# Shaping a minibinder for an RCK N-terminal domain

This site mixes two kinds of chemistry. Leucine, isoleucine and valine side chains on the target's helices lie among arginines, a lysine and several acids, so a binder must cover nonpolar surface without stranding the charges beside it. The target is an RCK N-terminal domain-containing protein from an unclassified Mesorhizobium, possibly just one domain of it, and the binder has 87 residues. All structures and binding effects here are computed, not measured.

Target: MGGGGGGGYSPPINLDKLTEKANQRIQGAFQGKQLVVFVCHRVDAGDLRRRIDASVFREREYVIVTDPALIDEECAKAGLVVCFVSKSEEHSLVDNAIKIASELKKQTIFVHASEQYSMPNYVLQFRVRNVSWAQFLEIFVG

Starting binder: GLSKAELVGAVLAPAWEKATPKQRERIKGKLERILELAKGLTPEQEEAIVEIITLTNKIFYVVFEEYEEVEKGKRRLKEALEEILSQ

Co-folded model of the target and the binder:
């Protein structure tokens, strides 16, 4: 609608393209476009999914692995392996994932979401980076 | 009436209680810079707006734990900025 003239109209301000640029800038902080593999005990999966849905990771390619039979395959595809503990005190799945991710030389991080979480043995043994959920998000959003 | 900065602050209120003083100060400083600019959007004004949206949405992702809280915050910020820039 070509108006000309200084007495015409001004279209309403629309920030959609600027909002999309902001979204892209936030997503760029993730480094790379590879799969994020979250590993957790089944009892923690609901809490993890809820947190992912409220985070920048909801728009990234990810899987949540709770089945021991899938650990090797999914970790092999991963660009980042995230081992998550909230309520669970059973850590055989997470410890297995840490061992496999270490053998495959995958970047691995341990994330806890409870003040009273139980520490998996291999987090200390393999010297895996250990952060809270809030700290984890700050790493990836700045 | 409220200043433009106070209008955006009111939209942010649910997240503001959880934000650190450093996060609050960064948002406030960027917003004040935007409000000093003339109407219309130059490339510099657009970059400033992108920066405030980026910073604020990052804070929403950290302080809110539910999908709908984050989306509501994003929507309210966009609407407040559109209102401010259209006046």
């Amino acid at each position: 609608m070509g108006g000309g003239g200084g007495g015409g109209y001004s279209p309403p301000i629309n920030l959609d393209k600027l909002t999309e640029k902001a979204n892209q800038r936030i997503q760029g902080a993730f480094q790379g476009k590879q799969l994020v593999v979250f590993v957790c005990h089944r009892v923690d999966a609901g809490d993890l999914r809820r947190r992912i849905d409220a985070s920048v990771f909801r728009e990234r390619e990810y899987v949540i692995v709770t089945d021991p039979a899938l650990i090797d395959e999914e970790c092999a595809k991963a660009g980042l392996v995230v081992c998550f503990v909230s309520k669970s005190e059973e850590h055989s799945l997470v410890d297995n994932a840490i061992k496999i991710a270490s053998e495959l030389k995958k970047q691995t991080i341990f994330v806890h979401a409870s003040e009273q979480y139980s520490m998996p043995n291999y987090v200390l043994q393999f010297r895996v980076r250990n952060v809270s959920w809030a700290q984890f998000l700050e790493i990836f959003v700045g | 009436g409220l200043s433009k900065a106070e209008l955006v602050g009111a939209v942010l209120a649910p997240a503001w209680e959880k934000a650190t003083p450093k996060q609050r100060e960064r948002i406030k400083g960027k917003l004040e810079r935007i409000l000093e600019l003339a109407k219309g959007l130059t490339p510099e004004q657009e970059e400033a707006i992108v920066e405030i949206i980026t910073l604020t949405n990052k804070i929403f992702y950290v302080v809110f734990e539910e999908y709908e809280e984050v989306e509501k915050g994003k929507r309210r910020l966009k609407e407040a900025l559109e209102e401010i820039l259209s006046q």

Each design is compared with the parent sequence, the best so far. Replacements are always in the binder, and the residues they touch belong to the target.

## Helices 3 and 4 and the loop between them

The first design changes E to S at position 66, V to L at 70 and E to Q at 82. Loop residue E66 forms a salt bridge with target R50, while on helix 4, V70 rests against A54 and E82 hydrogen-bonds to the L15 backbone. Predicted binding is reduced, and no reliable pose emerges. Serine cannot keep the salt bridge, which may contribute.

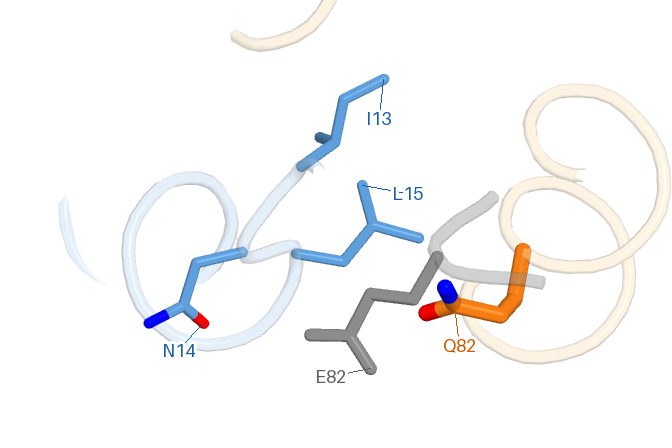
E to Q at position 82 beside target I13, N14 and L15, with the old side chain gray, the new one orange and target residues blue. Dashes in these pictures mark polar contacts in a single prediction; the discussion ignores those that don't recur across predictions.

On helix 3, I to Q at position 53 accompanies Y to M at 61. I53 lies against target A22; Y61 covers I26, S55 and V56 and hydrogen-bonds to R58. This is expected to be a much weaker binder, with an uncertain placement. A polar amide and the loss of a broad ring could both loosen the nonpolar packing.

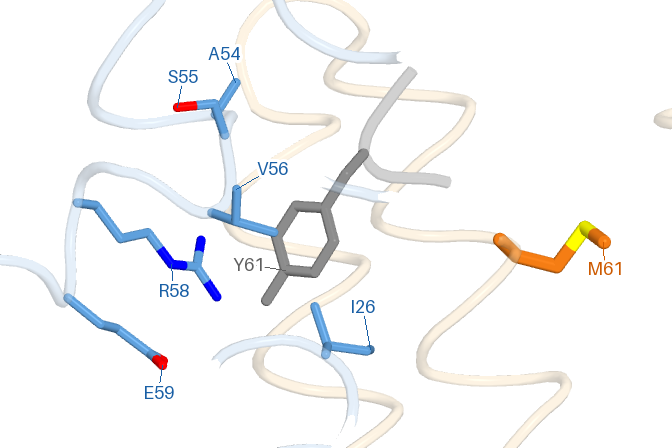
Y to M at position 61 near target I26, S55, V56 and R58.

Next come E to Q at position 47, E to R at 65 and K to R at 74. E47 pairs with target R25, E65 makes a backbone hydrogen bond with R50, and K74 sits near the like-charged R58. Predicted binding is sharply reduced, leaving no dependable pose. Removing acids and adding positive charge probably suits these arginines poorly.

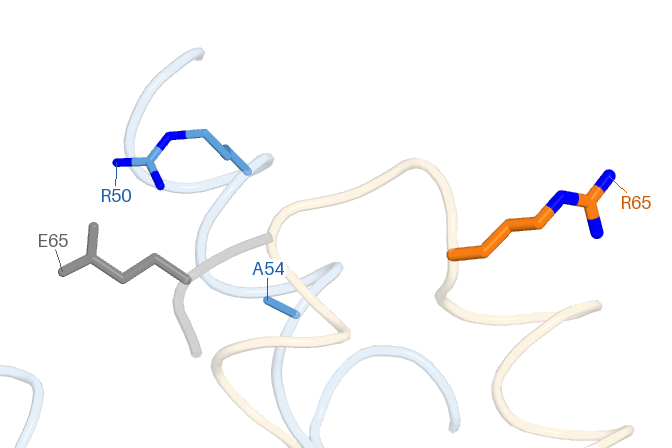
E to R at position 65 near target R50 and A54.

Another design combines V to E at position 50, V to Q at 62 and K to Q at 74. V50 nestles among target L18, K21 and A22, V62 meets L137 and V141, and K74 neighbors R58. A much weaker binder is expected, and its position is unresolved. Burying polar groups in place of the valines is a plausible cost.

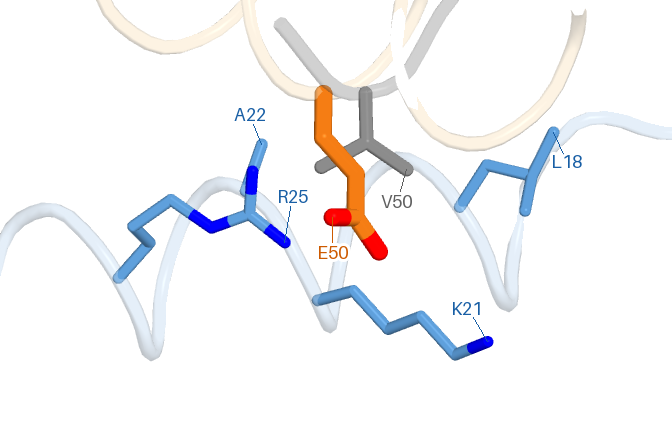
V to E at position 50 among target L18, K21, A22 and R25.

## The two ends of helix 3

In the loop before helix 3, P to A at position 43 and E to G at 44 alter residues with no steady target contact. They come with Y to R at 67, where the tyrosine leans on target R58. Predicted binding is greatly improved, and this becomes the parent sequence.

A43 now touches target I13, while R67 stays against R58 despite their like charges. Elsewhere, binder R26 gains a salt bridge with E138, and binder K30 a hydrogen bond to the G142 backbone. Y61 loses its hydrogen bond, and K78 and L85 lose packing on L15 and I13, respectively. A more flexible loop may let the binder settle differently, but no single replacement can take the credit.

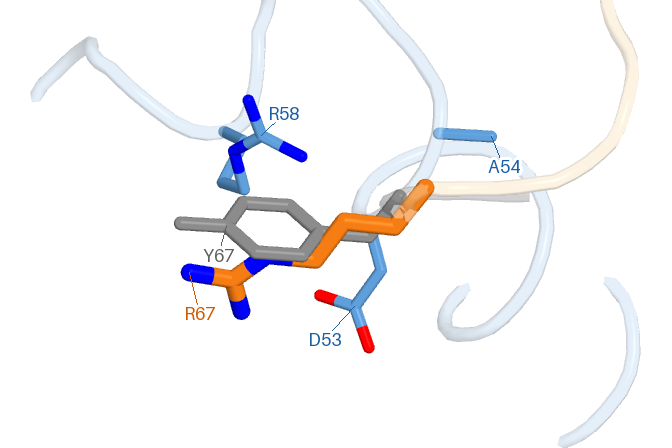
Y to R at position 67 beside target D53, A54 and R58.

The new parent receives L to K at position 35, E to T at 66 and R to K at 67. L35 has no lasting target contact, E66 pairs with R50, and R67 adjoins R58. The result is expected to be a weaker binder. K67 shifts to target D53, T66 only grazes A54, and binder V62 slips off E138. The missing R50 salt bridge is a likely factor.

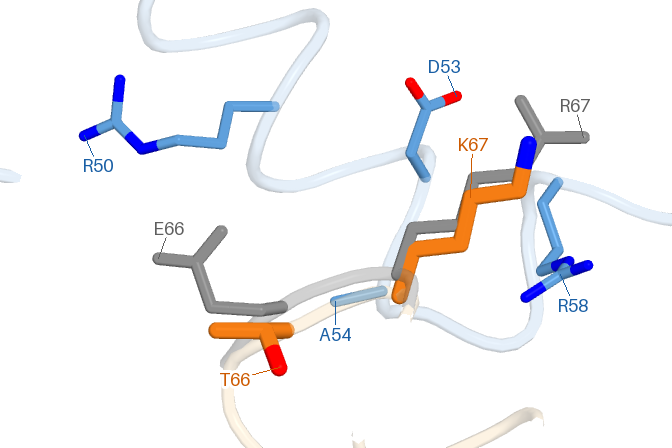
R to K at position 67 and E to T at 66 near target R50, D53, A54 and R58.

E to Y at position 46 joins E to V at 66 and R to K at 67. E46, on helix 3, lies against target I13 and L18; the other two meet R50 and R58. Predicted binding is greatly reduced, with no settled pose. Valine offers R50 no charge partner, and tyrosine might crowd its neighbors.

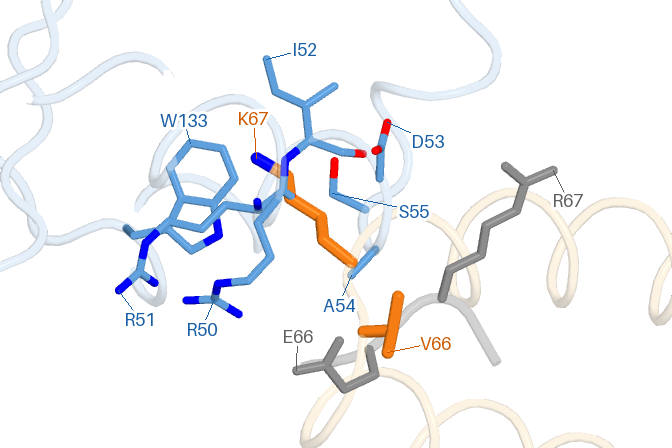
R to K at position 67 and E to V at 66 near target R50, D53 and A54.

The following design has E to D at position 47, Y to M at 61 and E to S at 82. The old residues pair with target R25, cover I26, S55 and V56, and touch L15, respectively. It is expected to be a far weaker binder. D47 loses the salt bridge and S82 scarcely reaches L15, while M61 keeps the tyrosine's neighbors. Side-chain length may matter even when charge is preserved.

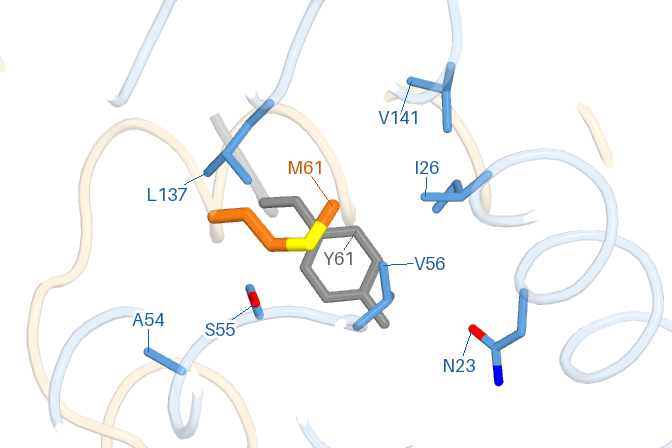
Y to M at position 61 beside target I26, S55 and V56.

## The face of helix 3

L to F at position 35, on helix 2, is paired with N to F at 57. L35 makes no steady target contact, and N57 just brushes I26. Predicted binding is essentially unchanged, so the parent stays. F57 packs against target T19 and I26, while F35 remains uninvolved. The added contact brings no evident net gain in this combination.

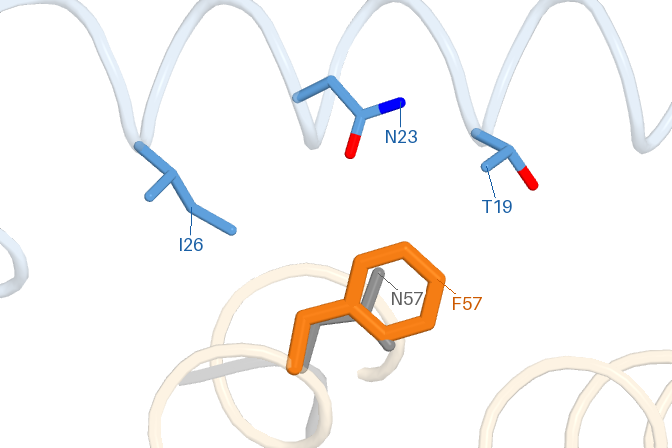
N to F at position 57 near target T19, N23 and I26.

Along helix 3 come E to W at position 47, I to L at 49 and I to H at 53. E47 pairs with target R25, I49 touches L18, and I53 spans L18, T19 and A22. Predicted binding is heavily reduced, and the binder cannot be placed with confidence. Tryptophan forfeits the salt bridge, and polar histidine may fit the isoleucine's site badly.

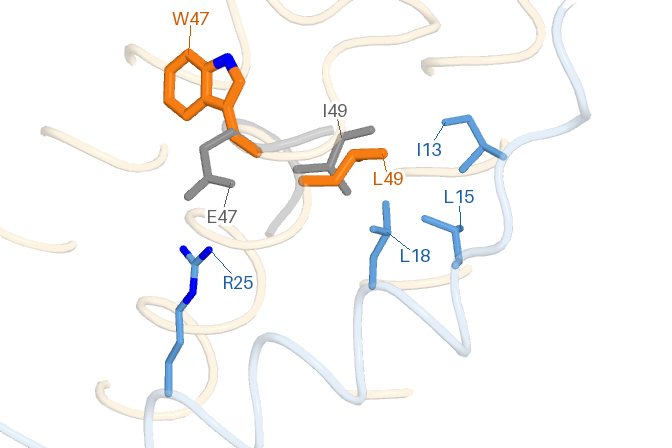
E to W at position 47 and I to L at 49 near target L15, L18 and R25.

V to E at position 50 returns, now with E to K at 66. V50 contacts target L18, K21, A22 and R25, and E66 pairs with R50. A far weaker binder is expected, without a trustworthy pose. Nearby positive charges may not repay burying a carboxylate, and K66 would face an arginine.

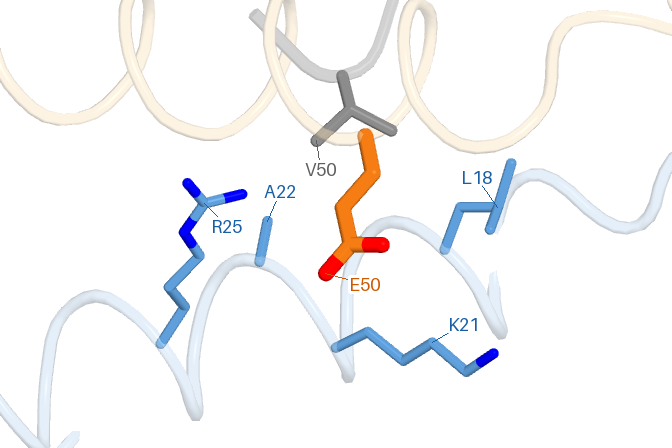
V to E at position 50 beside target L18, K21, A22 and R25.

Two charges are reversed by K to E at position 58 and E to R at 71. K58 lies along target I26 and V141 and hydrogen-bonds to the V141 backbone; E71 pairs with R58, near E59. Predicted binding is much reduced, and no clear pose remains. Glutamate cannot donate lysine's hydrogen bond, and R71 would probably repel target R58.

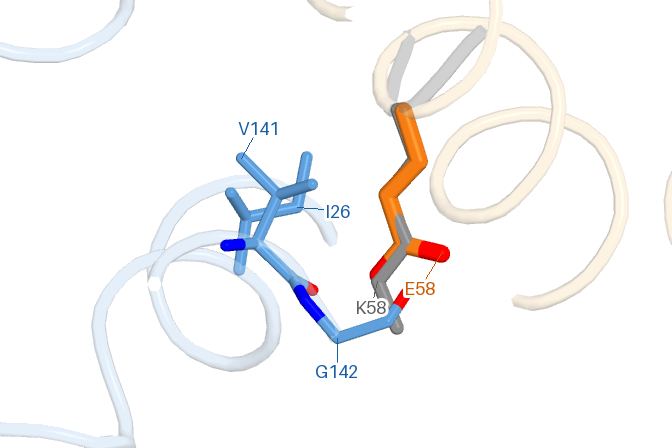
K to E at position 58 near target I26, V141 and G142.

## Around the target's arginines and leucines

Here the replacements are F to I at position 64, E to L at 66 and E to I at 82. F64 skims target A54, E66 pairs with R50, and E82 touches L15. This is expected to be a much weaker binder, of uncertain orientation. Extra nonpolar surface apparently does not make up for what is removed, including the salt bridge.

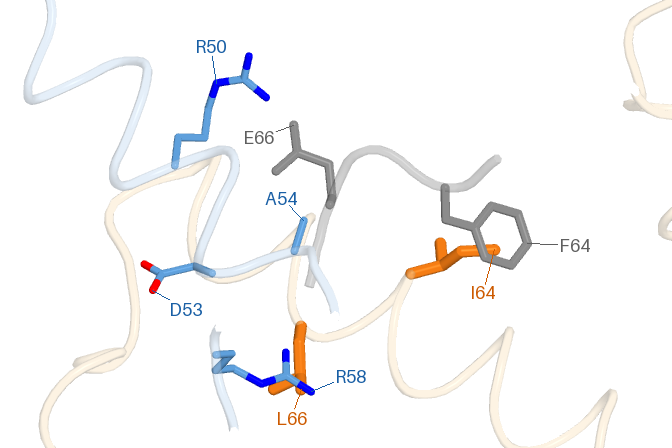
E to L at position 66 and F to I at 64 near target R50, D53 and A54.

Y to M at position 61 now accompanies E to Q at 71. Y61 covers target I26, S55 and V56, and E71 bridges to R58. Predicted binding is strongly reduced. M61 retains only V56, and Q71 has no steady partner. Both thinner packing and lost charge pairing could be responsible.

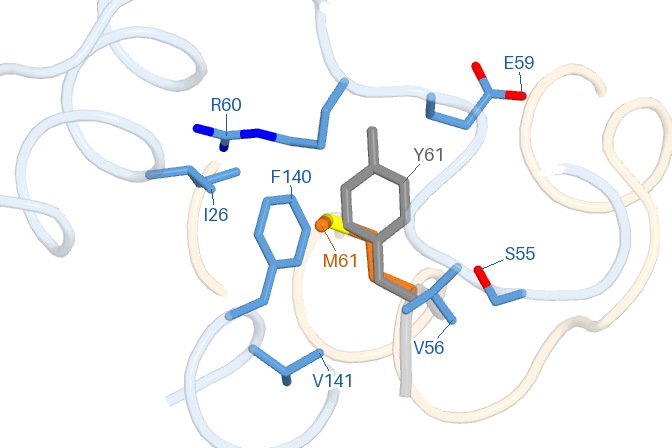
Y to M at position 61 near target I26, S55 and V56.

K to Q at position 58, Y to F at 61 and R to E at 67 arrive together. K58 holds target I26 and V141, Y61 covers I26, S55 and V56, and R67 lies against R58. The expectation is a far weaker binder, and the pose is unreliable. An acid near target R58 looks attractive on paper, but any benefit may be outweighed by losing the lysine's reach or the tyrosine's hydroxyl.

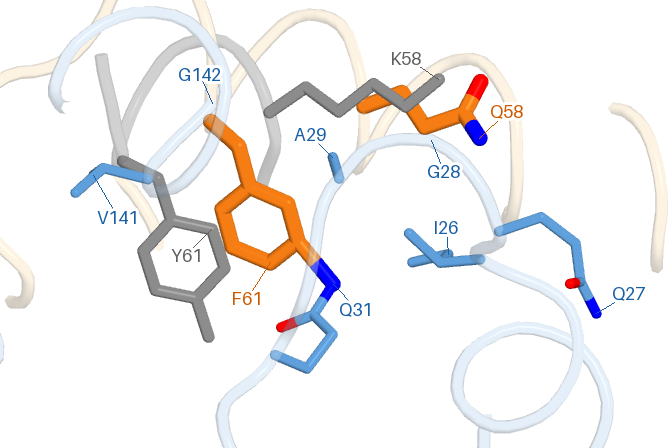
Y to F at position 61 and K to Q at 58 near target I26, V141 and G142.

Acids give way in E to L at position 46, E to R at 66 and E to K at 82. They originally touch target I13 and L18, R50, and L15, respectively. Predicted binding is severely reduced, with no convincing placement. The shift toward positive charge, including an arginine opposite R50, is a likely reason.

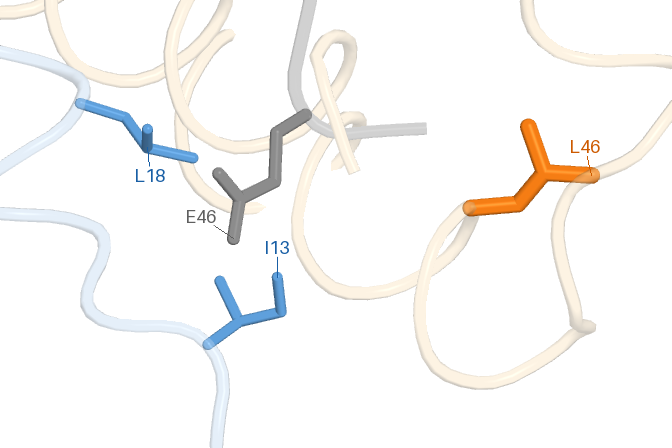
E to L at position 46 beside target I13 and L18.

## Helices 1 and 2 and the interface rim

On helix 2, K to E at position 22 and Q to M at 23 change residues with no steady target contact. Predicted binding is improved, and this design becomes the parent sequence. E22 lightly touches target Q135, M23 brushes A134, and binder E65 gains a salt bridge with R51. That distant pairing may help, though the faint local contacts explain little.

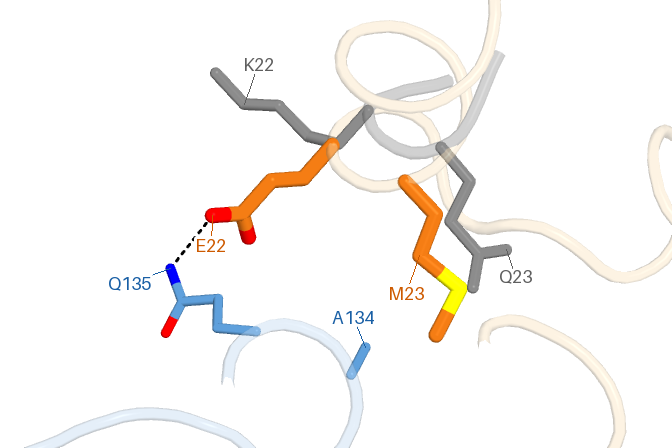
Q to M at position 23 and K to E at 22 near target A134 and Q135.

W to Y at position 16, on helix 1, comes with I to F at 27 and N to F at 57. Neither W16 nor I27 steadily contacts the target, and N57 grazes I26. This is expected to be a stronger binder and is carried forward. F57 again packs on target T19 and I26, while Y16 and F27 make no steady contact. Since F57 earlier appeared in a design with no predicted gain, internal packing or the changed background may contribute.

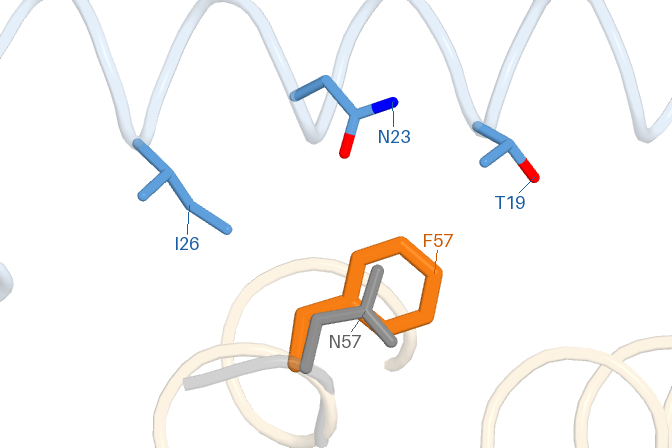
N to F at position 57 beside target T19, N23 and I26.

## What the target wants

This last design is the best overall, with a confidently modelled interface and predicted binding greatly improved over the start. It carries Y16, E22, M23, F27, A43, G44, F57 and R67.

Final binder: GLSKAELVGAVLAPAYEKATPEMRERFKGKLERILELAKGLTAGQEEAIVEIITLTFKIFYVVFEEREEVEKGKRRLKEALEEILSQ

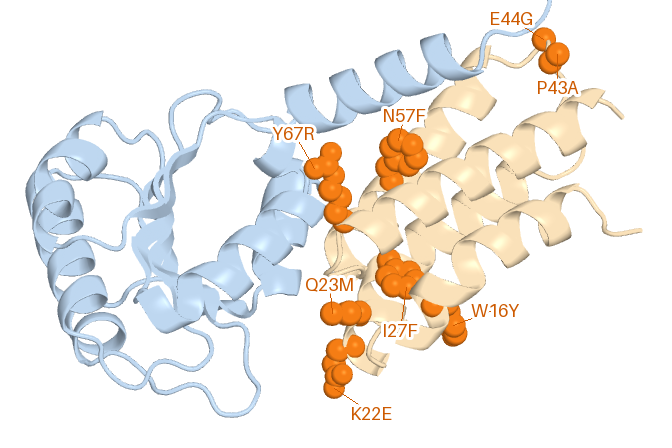
The final complex, with the target pale blue, the binder pale orange and side chains that differ from the start as orange spheres.

The predictions favor a nonpolar stripe along binder helix 3: I49, V50 and I53 over target L18 and A22, Y61 over I26, S55 and V56, and V62 against L137. Binder F57 extends it to T19, with uncertain benefit.

Around that stripe, they favor binder glutamates at 47, 65, 66 and 71, facing target K21 and R25, R51, R50 and R58, respectively. Binder R26 and K78 answer target E138 and D16, while binder K30 and K58 hydrogen-bond to the backbone at G142 and V141.

The predictions argue against polar residues within the stripe, replacing binder Y61, and shortening, neutralizing or reversing the paired acids. Every design lacking binder E66 fares worse. The gains come with changes largely at the rim or away from the contacts, leaving the central side chains intact. Because replacements always come in groups, these preferences for individual positions remain inferences.